Reshaping a nanobody against an LpdD-like protein

The binder covers a mostly helical surface of an LpdD-like chaperone-like domain-containing protein from Methanosarcinaceae. Charged side chains lie among small and nonpolar ones, with loops and short stretches of strand alongside.

Target sequence: MFKTTRKVGRIEIILEAKKLGEDYLLTLTGGKEHVGAVAVGTLDKKSGRASSSVLTLPGHREEQLALDSARRISGATGKTSVVVAGIHVDNIIPEEIKEIISAAEEMVGSFIASCEKSEVTARRSE

Starting nanobody: QVQLQESGGGLVQAGGSLRLSCTTSGLTAAYPRLSWFRQAPGEEREFVGAINRGDGITDYADSVKGRFTISRDNAKNTFYLQMNSLKTEDTAVYYCAAREIRPDGSNSVKYYWGQGTQVTVSS

Predicted starting complex, target first:
């Protein structure tokens, strides 16, 4: 189980991850938490290329973040991933949006790094 | 068969920079991600960073973010670790690795490693 939190200006961004078998389920939330977008990432093991798709209920900001995060996680881990994104901030301005996206991207990177570290440590580089 | 060979290690003063190279061969689609790890004496191997071959996206351990950068030259079958603002804590043997993703849907992973290159950061 992985959880990380970042304060970005006036809100807190939370990334949580759990395993579903060998796959990952993640939530990326902040402000008024909700389900804004749900993305699924996969790695095509024949081509070595990752892809993702997204189902959205609200605006485009959460769609792109969920889509990119799921693709990135599956590309790095080789596992199916599901990313649920729900970030809402009243009267948000463009600079706040950029900071939130940047923080979320770094948090996803930290998750990926933790997966790779744990995998090598547990398997003794087999 | 996949083969990896590191080069570029050496002795450098704290605050300095060093670029490591990893020359690869035998990389098929089964190896979508190339990584750098390091190991100090008495420690386990530590993830440093990685690059996805398909889209070039990189990921880094928190301890090296902002100081280390991974890049690649596909024409030379080589990827690099540029290390800046080096600290004595960065002293280690650095390994490049390729992670095999099995096409049959197996969850088994296997890393193929280079022989390592020593980086020593002196105060």
């Amino acid at each position: 189980m992985f959880k990380t939190t970042r304060k970005v200006g006036r809100i807190e961004i939370i990334l949580e991850a759990k395993k579903l078998g060998e796959d990952y389920l993640l939530t990326l939330t902040g402000g008024k938490e909700h389900v804004g977008a749900v993305a699924v990432g996969t790695l095509d093991k024949k081509s070595g290329r990752a892809s993702s798709s997204v189902l959205t209920l609200p605006g485009h900001r959460e769609e792109q973040l969920a889509l990119d995060s799921a693709r990135r996680i599956s590309g790095a881990t080789g596992k199916t991933s599901v990313v649920v994104a729900g970030i809402h901030v009243d009267n948000i301005i463009p600079e706040e949006i950029k900071e939130i996206i940047s923080a979320a991207e770094e948090m996803v990177g930290s998750f990926i790094a933790s997966c790779e570290k744990s995998e090598v440590t547990a398997r003794r580089s087999e | 068969q996949v083969q990896l060979q590191e080069s570029g290690g050496g002795l450098v003063q704290a605050g300095g920079s060093l670029r490591l190279s990893c020359t690869t061969s035998g990389l098929t689609a089964a190896y979508p991600r190339l990584s750098w790890f390091r190991q100090a004496p008495g420690e386990e191997r530590e993830f440093v960073g990685a690059i996805n071959r398909g889209d070039g996206i990189t990921d880094y351990a928190d301890s090296v973010k902002g100081r280390f950068t991974i890049s690649r030259d596909n024409a030379k079958n080589t990827f690099y670790l540029q290390m800046n603002s080096l600290k004595t804590e960065d002293t280690a043997v650095y390994y490049c690795a390729a992670r095999e993703i099995r096409p049959d849907g197996s969850n088994s992973v296997k890393y193929y490693w280079g022989q390592g290159t020593q980086v020593t950061v002196s105060s």

Every structure and outcome here is a computer prediction, not a measurement. Residues are numbered sequentially along each chain, not by an antibody scheme. Each round alters the working design, the best one so far, and all swaps are in the binder.

1. What does Gly54Ser do in CDR2? Result: The calculation favors it, and it joins the working design. Glycine only grazes target Arg49, whereas serine rests against it and hydrogen-bonds to the backbone of target Gly48. A small polar side chain probably suits this exposed backbone.

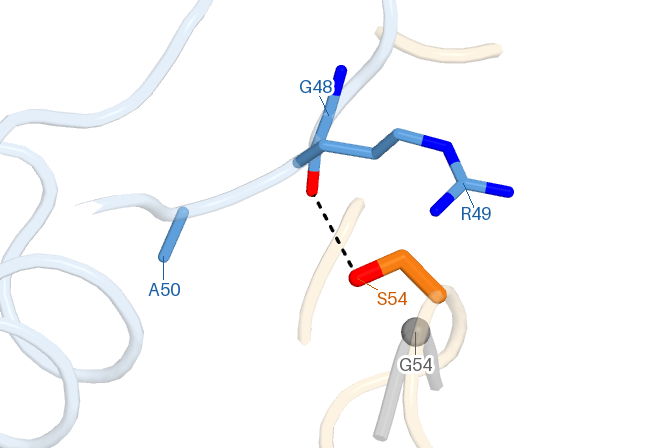
Gly54Ser near target Gly48, Arg49 and Ala50, with the old side chain gray, the new one orange and target residues blue. The close-ups each come from a single predicted structure, whose polar contacts are dashed; the description keeps to bonds found in a majority of the models.

2. How does Tyr111Ser fare in CDR3? Result: It is strongly disfavored by the calculation. Tyrosine hydrogen-bonds to target Glu116 and Glu119 and lies against Val120. With serine, no reliable binding arrangement emerges, suggesting that a hydroxyl on so short a side chain cannot substitute.

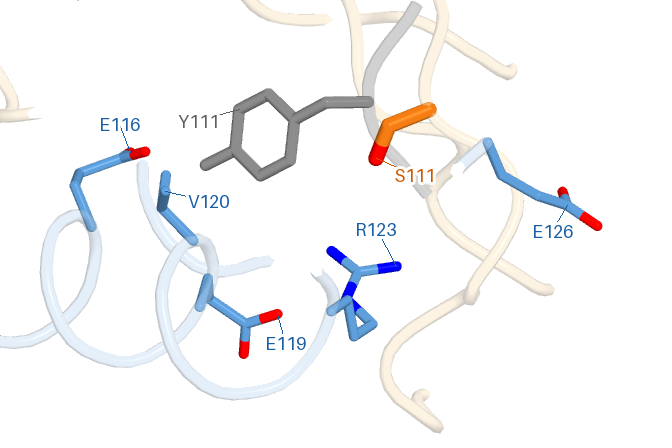
Tyr111Ser with target Glu116, Glu119 and Val120.

3. What about Arg33His in CDR1? Result: The calculation strongly disfavors this swap. Arginine touches target Ala76 and forms a salt bridge with Glu116, while the histidine variant cannot be placed with confidence. Shorter and mostly uncharged, histidine probably cannot maintain that pairing.

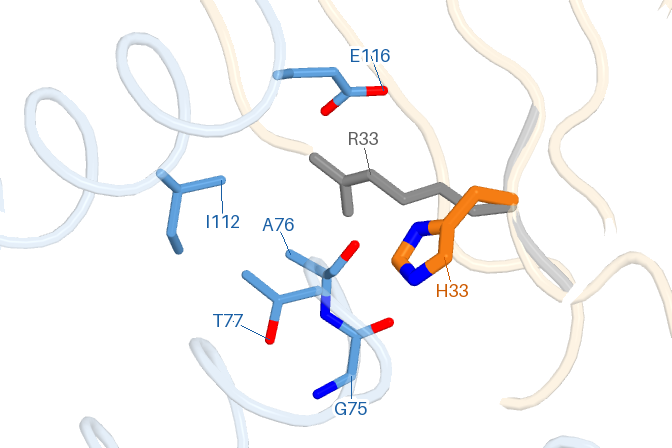
Arg33His laid onto the earlier design's pose, near target Ala76 and Glu116.

4. What follows from Asp59Arg in CDR2? Result: The charge reversal is heavily disfavored. Aspartate pairs with target Arg72 and touches Ile112. The variant has no dependable modelled position, plausibly because an attraction to Arg72 becomes a repulsion.

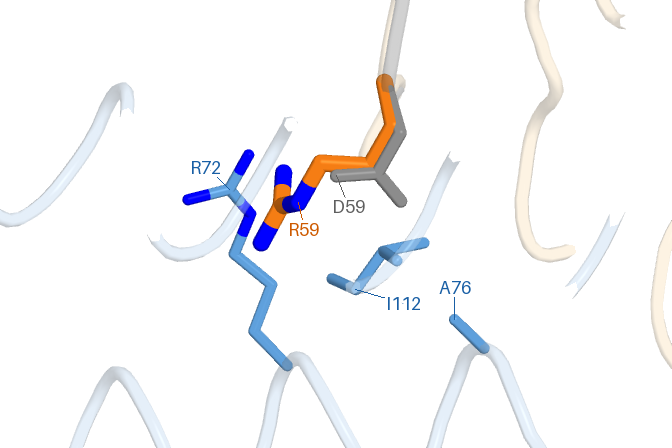
Asp59Arg laid onto the earlier design's pose, near target Arg72, Ala76 and Ile112.

5. How does Arg33Val compare in CDR1? Result: Valine is strongly disfavored by the calculation. Again no trustworthy complex forms. Like histidine, valine lacks arginine's length and full positive charge, which the salt bridge to target Glu116 appears to need.

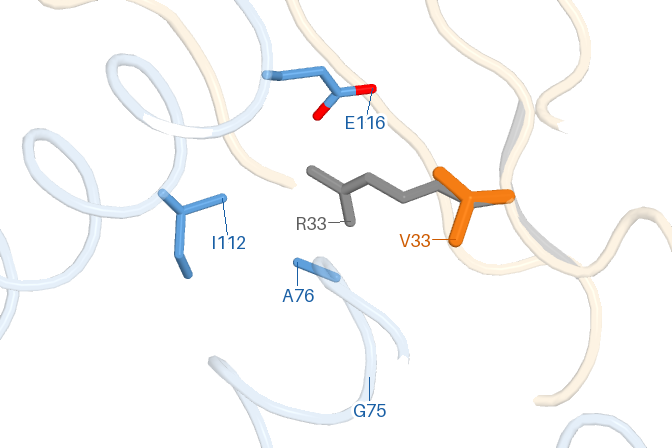
Arg33Val laid onto the earlier design's pose, near target Ala76, Ile112 and Glu116.

6. What happens with Ser54Leu + Val109Trp, in CDR2 and CDR3? Result: The pair is strongly disfavored. Leucine touches target Gly48 but cannot supply serine's hydrogen bond. Tryptophan keeps valine's contact with target Glu119 and reaches Thr77 and Lys79, but the backbone bond to Arg123 disappears. Binder Arg99 also loses its bond to the target Thr77 backbone and switches its salt bridge from Glu119 to Glu116. Either swap could be responsible.

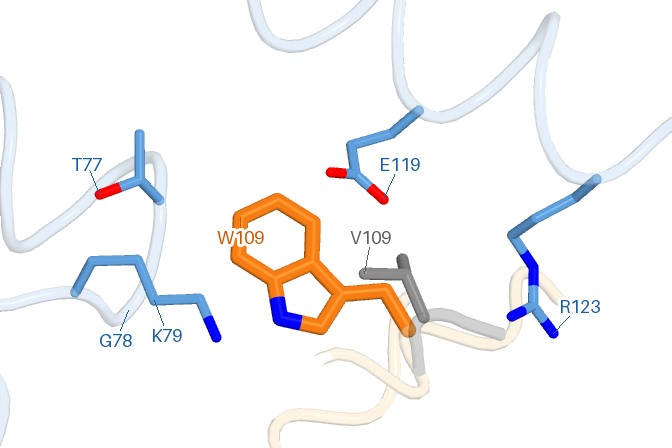
Val109Trp with target Thr77, Lys79, Glu119 and Arg123.

7. What does Ser108Val do in CDR3? Result: The calculation is indifferent, so serine stays. Serine only brushes target Arg123 and valine makes no lasting contact, so little seems at stake in this design.

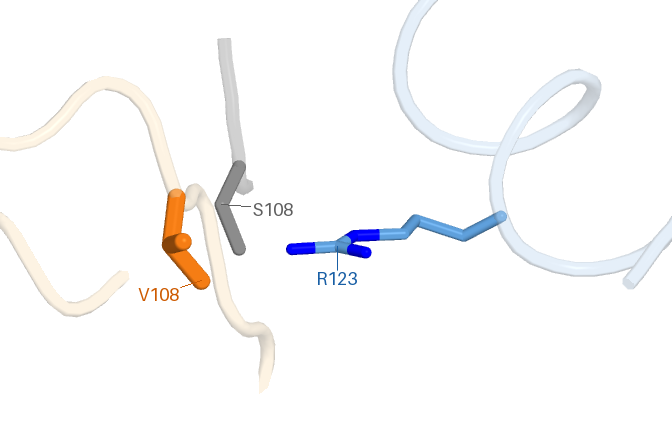
Ser108Val near target Arg123.

8. How does Asn52Thr fare in CDR2? Result: It is favored by the calculation and carried forward. Asparagine skims target Gly75 and Ala76, while threonine settles against both, its compact branched shape perhaps suiting these small residues. Contacts shift elsewhere too: binder Pro32 moves from target Gly48 to Leu43, and binder Asp59 meets target Gly109.

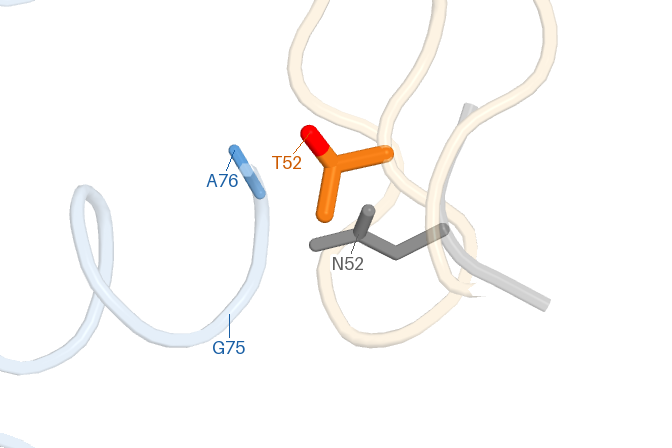
Asn52Thr with target Gly75 and Ala76.

9. What about Ser106Thr + Tyr111Leu, both in CDR3? Result: The calculation heavily disfavors them. No reliable complex is predicted. Ser106 has only a faint contact with target Glu22, whereas Tyr111 hydrogen-bonds to target Glu119, which a leucine side chain cannot do. That makes Tyr111Leu the likelier cause, though it is not isolated.

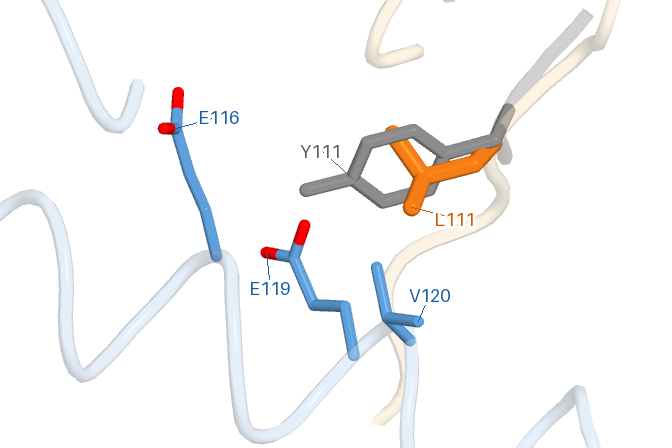
Tyr111Leu with target Glu116, Glu119 and Val120.

10. What follows from Val109Gln in CDR3? Result: Glutamine is strongly disfavored. It retains both valine's contact with target Glu119 and the backbone bond to Arg123. Elsewhere some contacts form and others vanish, including those of binder Thr52 with target Ala76 and binder Trp113 with target Val120. These shifts do not clearly explain so large a setback.

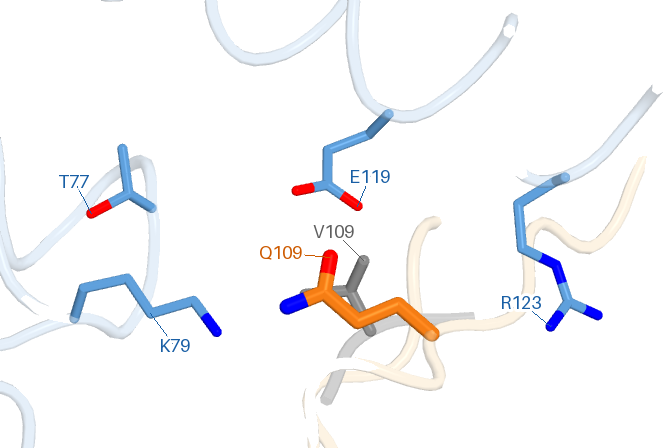
Val109Gln with target Thr77, Lys79, Glu119 and Arg123.

11. What happens with Ile101Val + Ser106Pro in CDR3? Result: Favored by the calculation, both enter the working design. Valine touches target Lys45 and Gly78 as isoleucine does, and proline, like serine, only grazes Glu22. Binder Ser108 gains hydrogen bonds to target Glu22 and Lys79, while binder Ser35 loses one to target Glu116. The pair may reshape the loop to present Ser108, but neither swap can be credited alone.

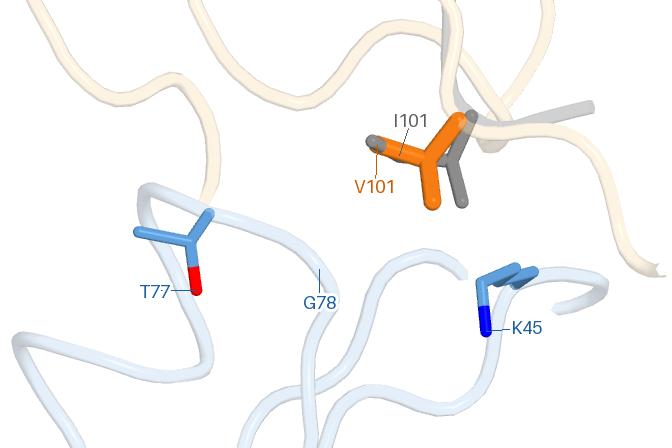
Ile101Val with target Lys45, Thr77 and Gly78.

12. How does Ala29Pro fare in CDR1? Result: It is neither favored nor disfavored, and alanine remains. Proline keeps alanine's contact with target Ser47 and adds Lys46, but extra contact with this loop apparently counts for little.

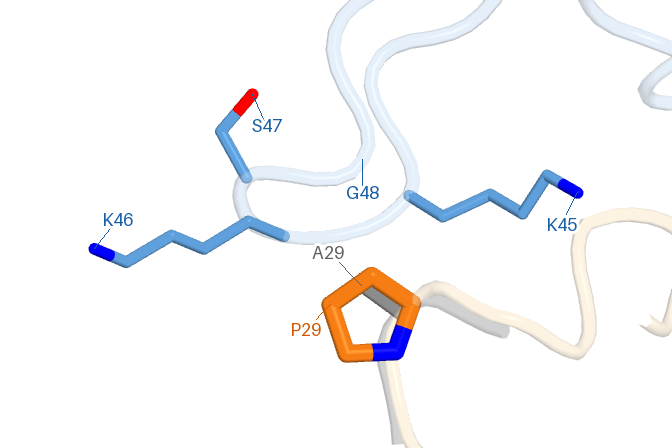
Ala29Pro with target Lys46 and Ser47.

13. What do Thr52Asn + Pro106Ser do in CDR2 and CDR3? Result: Restoring these starting residues is strongly disfavored. Asparagine still touches target Ala76, and serine still skims Glu22. Although some earlier contacts return, binder Ser108 loses its bonds to target Glu22 and Lys79, and binder Asp59 leaves target Gly109. The effect seems indirect and cannot be divided between the swaps.

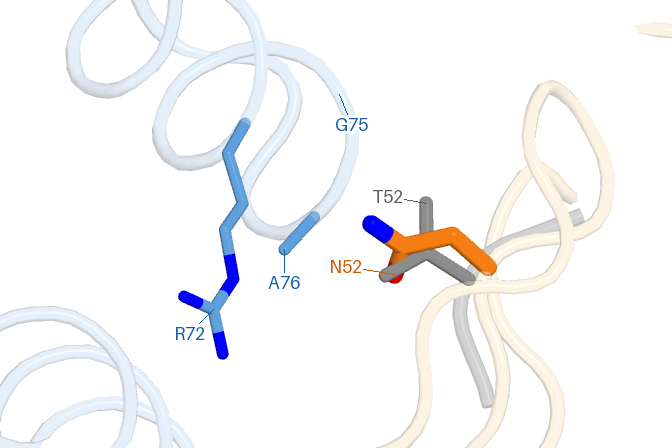
Thr52Asn with target Arg72, Gly75 and Ala76.

14. What about Tyr111Phe in CDR3? Result: The calculation strongly disfavors it. The ring still lies against target Glu119 and Val120 and also meets Glu116, but the hydrogen bond to Glu119 is gone. Binder Arg99 also comes close to the like-charged target Lys79. Since this swap removes only a hydroxyl, that group appears important.

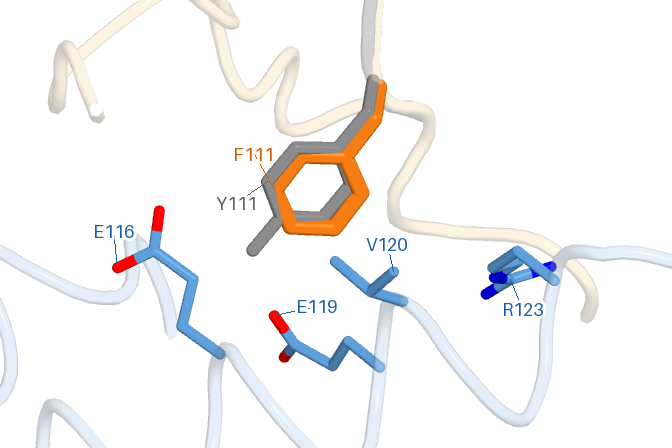
Tyr111Phe with target Glu116, Glu119 and Val120.

15. What follows from Pro103Gly in CDR3? Result: The calculation shows no real preference, so proline is kept. Proline makes no consistent contact, and glycine just brushes target Lys45. Binder Asp104 gains a salt bridge to that lysine while binder Ser108 loses its bond to target Glu22, changes that may cancel.

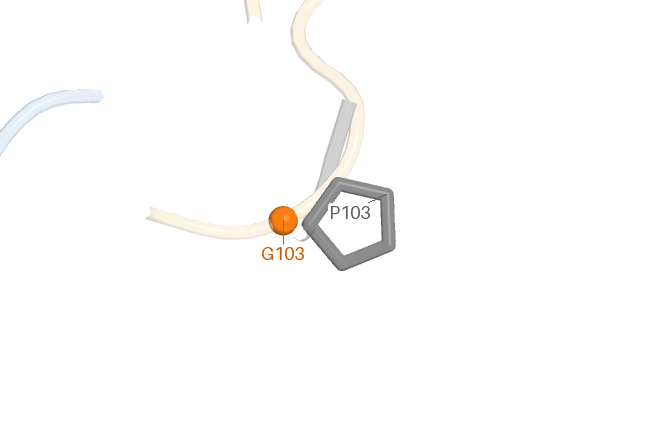
Pro103Gly, with no target residue close enough to be drawn.

16. How do Pro32Phe + Ser108Asn fare in CDR1 and CDR3? Result: Together they are heavily disfavored. Phenylalanine extends proline's contact with target Leu43 to Ala76, Thr77 and Gly78, while binder Thr52 loses touch with that alanine. Asparagine gives up serine's bonds to target Glu22 and Lys79. Crowding by the ring, the missing bonds, or both could be the cause.

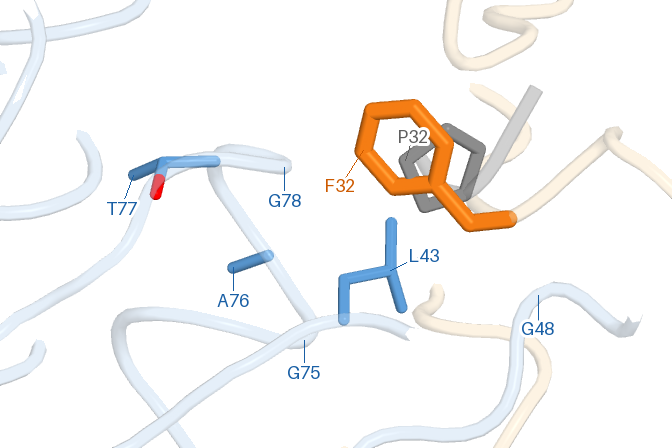
Pro32Phe with target Leu43, Ala76, Thr77 and Gly78.

17. What does Tyr111Lys do in CDR3? Result: Lysine is strongly disfavored by the calculation. It forms a salt bridge with target Glu119 but loses tyrosine's packing against that residue and Val120. Taken with the other swaps here, this suggests the site needs both ring and hydroxyl.

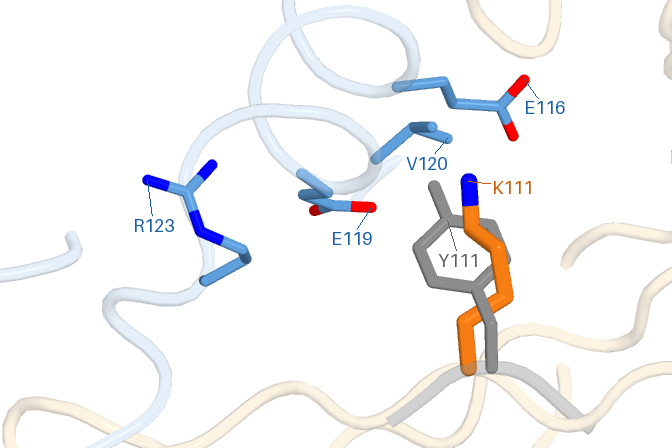
Tyr111Lys with target Glu116, Glu119 and Val120.

18. What happens with Pro32Ile + Asp59Asn, in CDR1 and CDR2? Result: The calculation strongly disfavors the combination. Isoleucine touches target Thr77 in place of Leu43. Neutral asparagine hydrogen-bonds to the target Gly109 backbone but forfeits the salt bridge with Arg72, and binder Ser108 loses both its bonds. A need for negative charge would fit both swaps at position 59, though isoleucine may contribute.

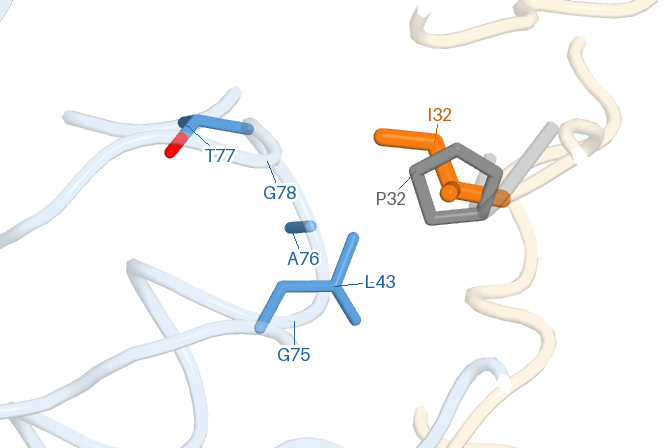
Pro32Ile with target Leu43, Ala76 and Thr77.

The best design overall comes from round 11 and carries Asn52Thr + Gly54Ser + Ile101Val + Ser106Pro. The calculation strongly favors it over the start and models its interface with confidence.

Final nanobody: QVQLQESGGGLVQAGGSLRLSCTTSGLTAAYPRLSWFRQAPGEEREFVGAITRSDGITDYADSVKGRFTISRDNAKNTFYLQMNSLKTEDTAVYYCAAREVRPDGPNSVKYYWGQGTQVTVSS

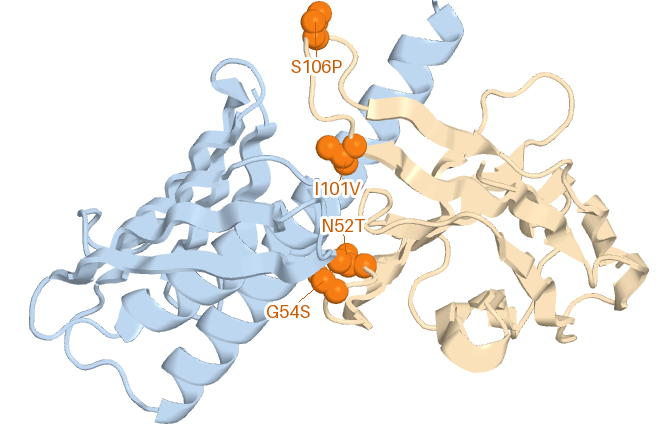
The final complex, with the target pale blue, the binder pale orange and side chains that differ from the start as orange spheres.

For this target, the predictions favor matched charges and a hydroxyl-bearing ring: binder Arg33 facing target Glu116, binder Asp59 facing target Arg72, and binder Tyr111 bonding to target Glu119 while covering Val120. Binder Arg99 also pairs with target Glu119, and the framework's Phe37, Phe47 and Trp113 rest on the same helix, though none of these four is swapped.

Around that core, the predictions favor compact side chains in the binder: threonine at 52 against target Ala76, serine at 54 (although its early hydrogen bond is absent from the final model), and Val101 together with Pro106, which accompany the bonds from Ser108 to target Glu22 and Lys79. They argue against replacing Arg33 or Tyr111, removing the negative charge at 59, or putting glutamine at 109. Bulkier residues at 32, 54 and 109 also appear in disfavored pairs, so extra contact alone is no sign of better predicted binding.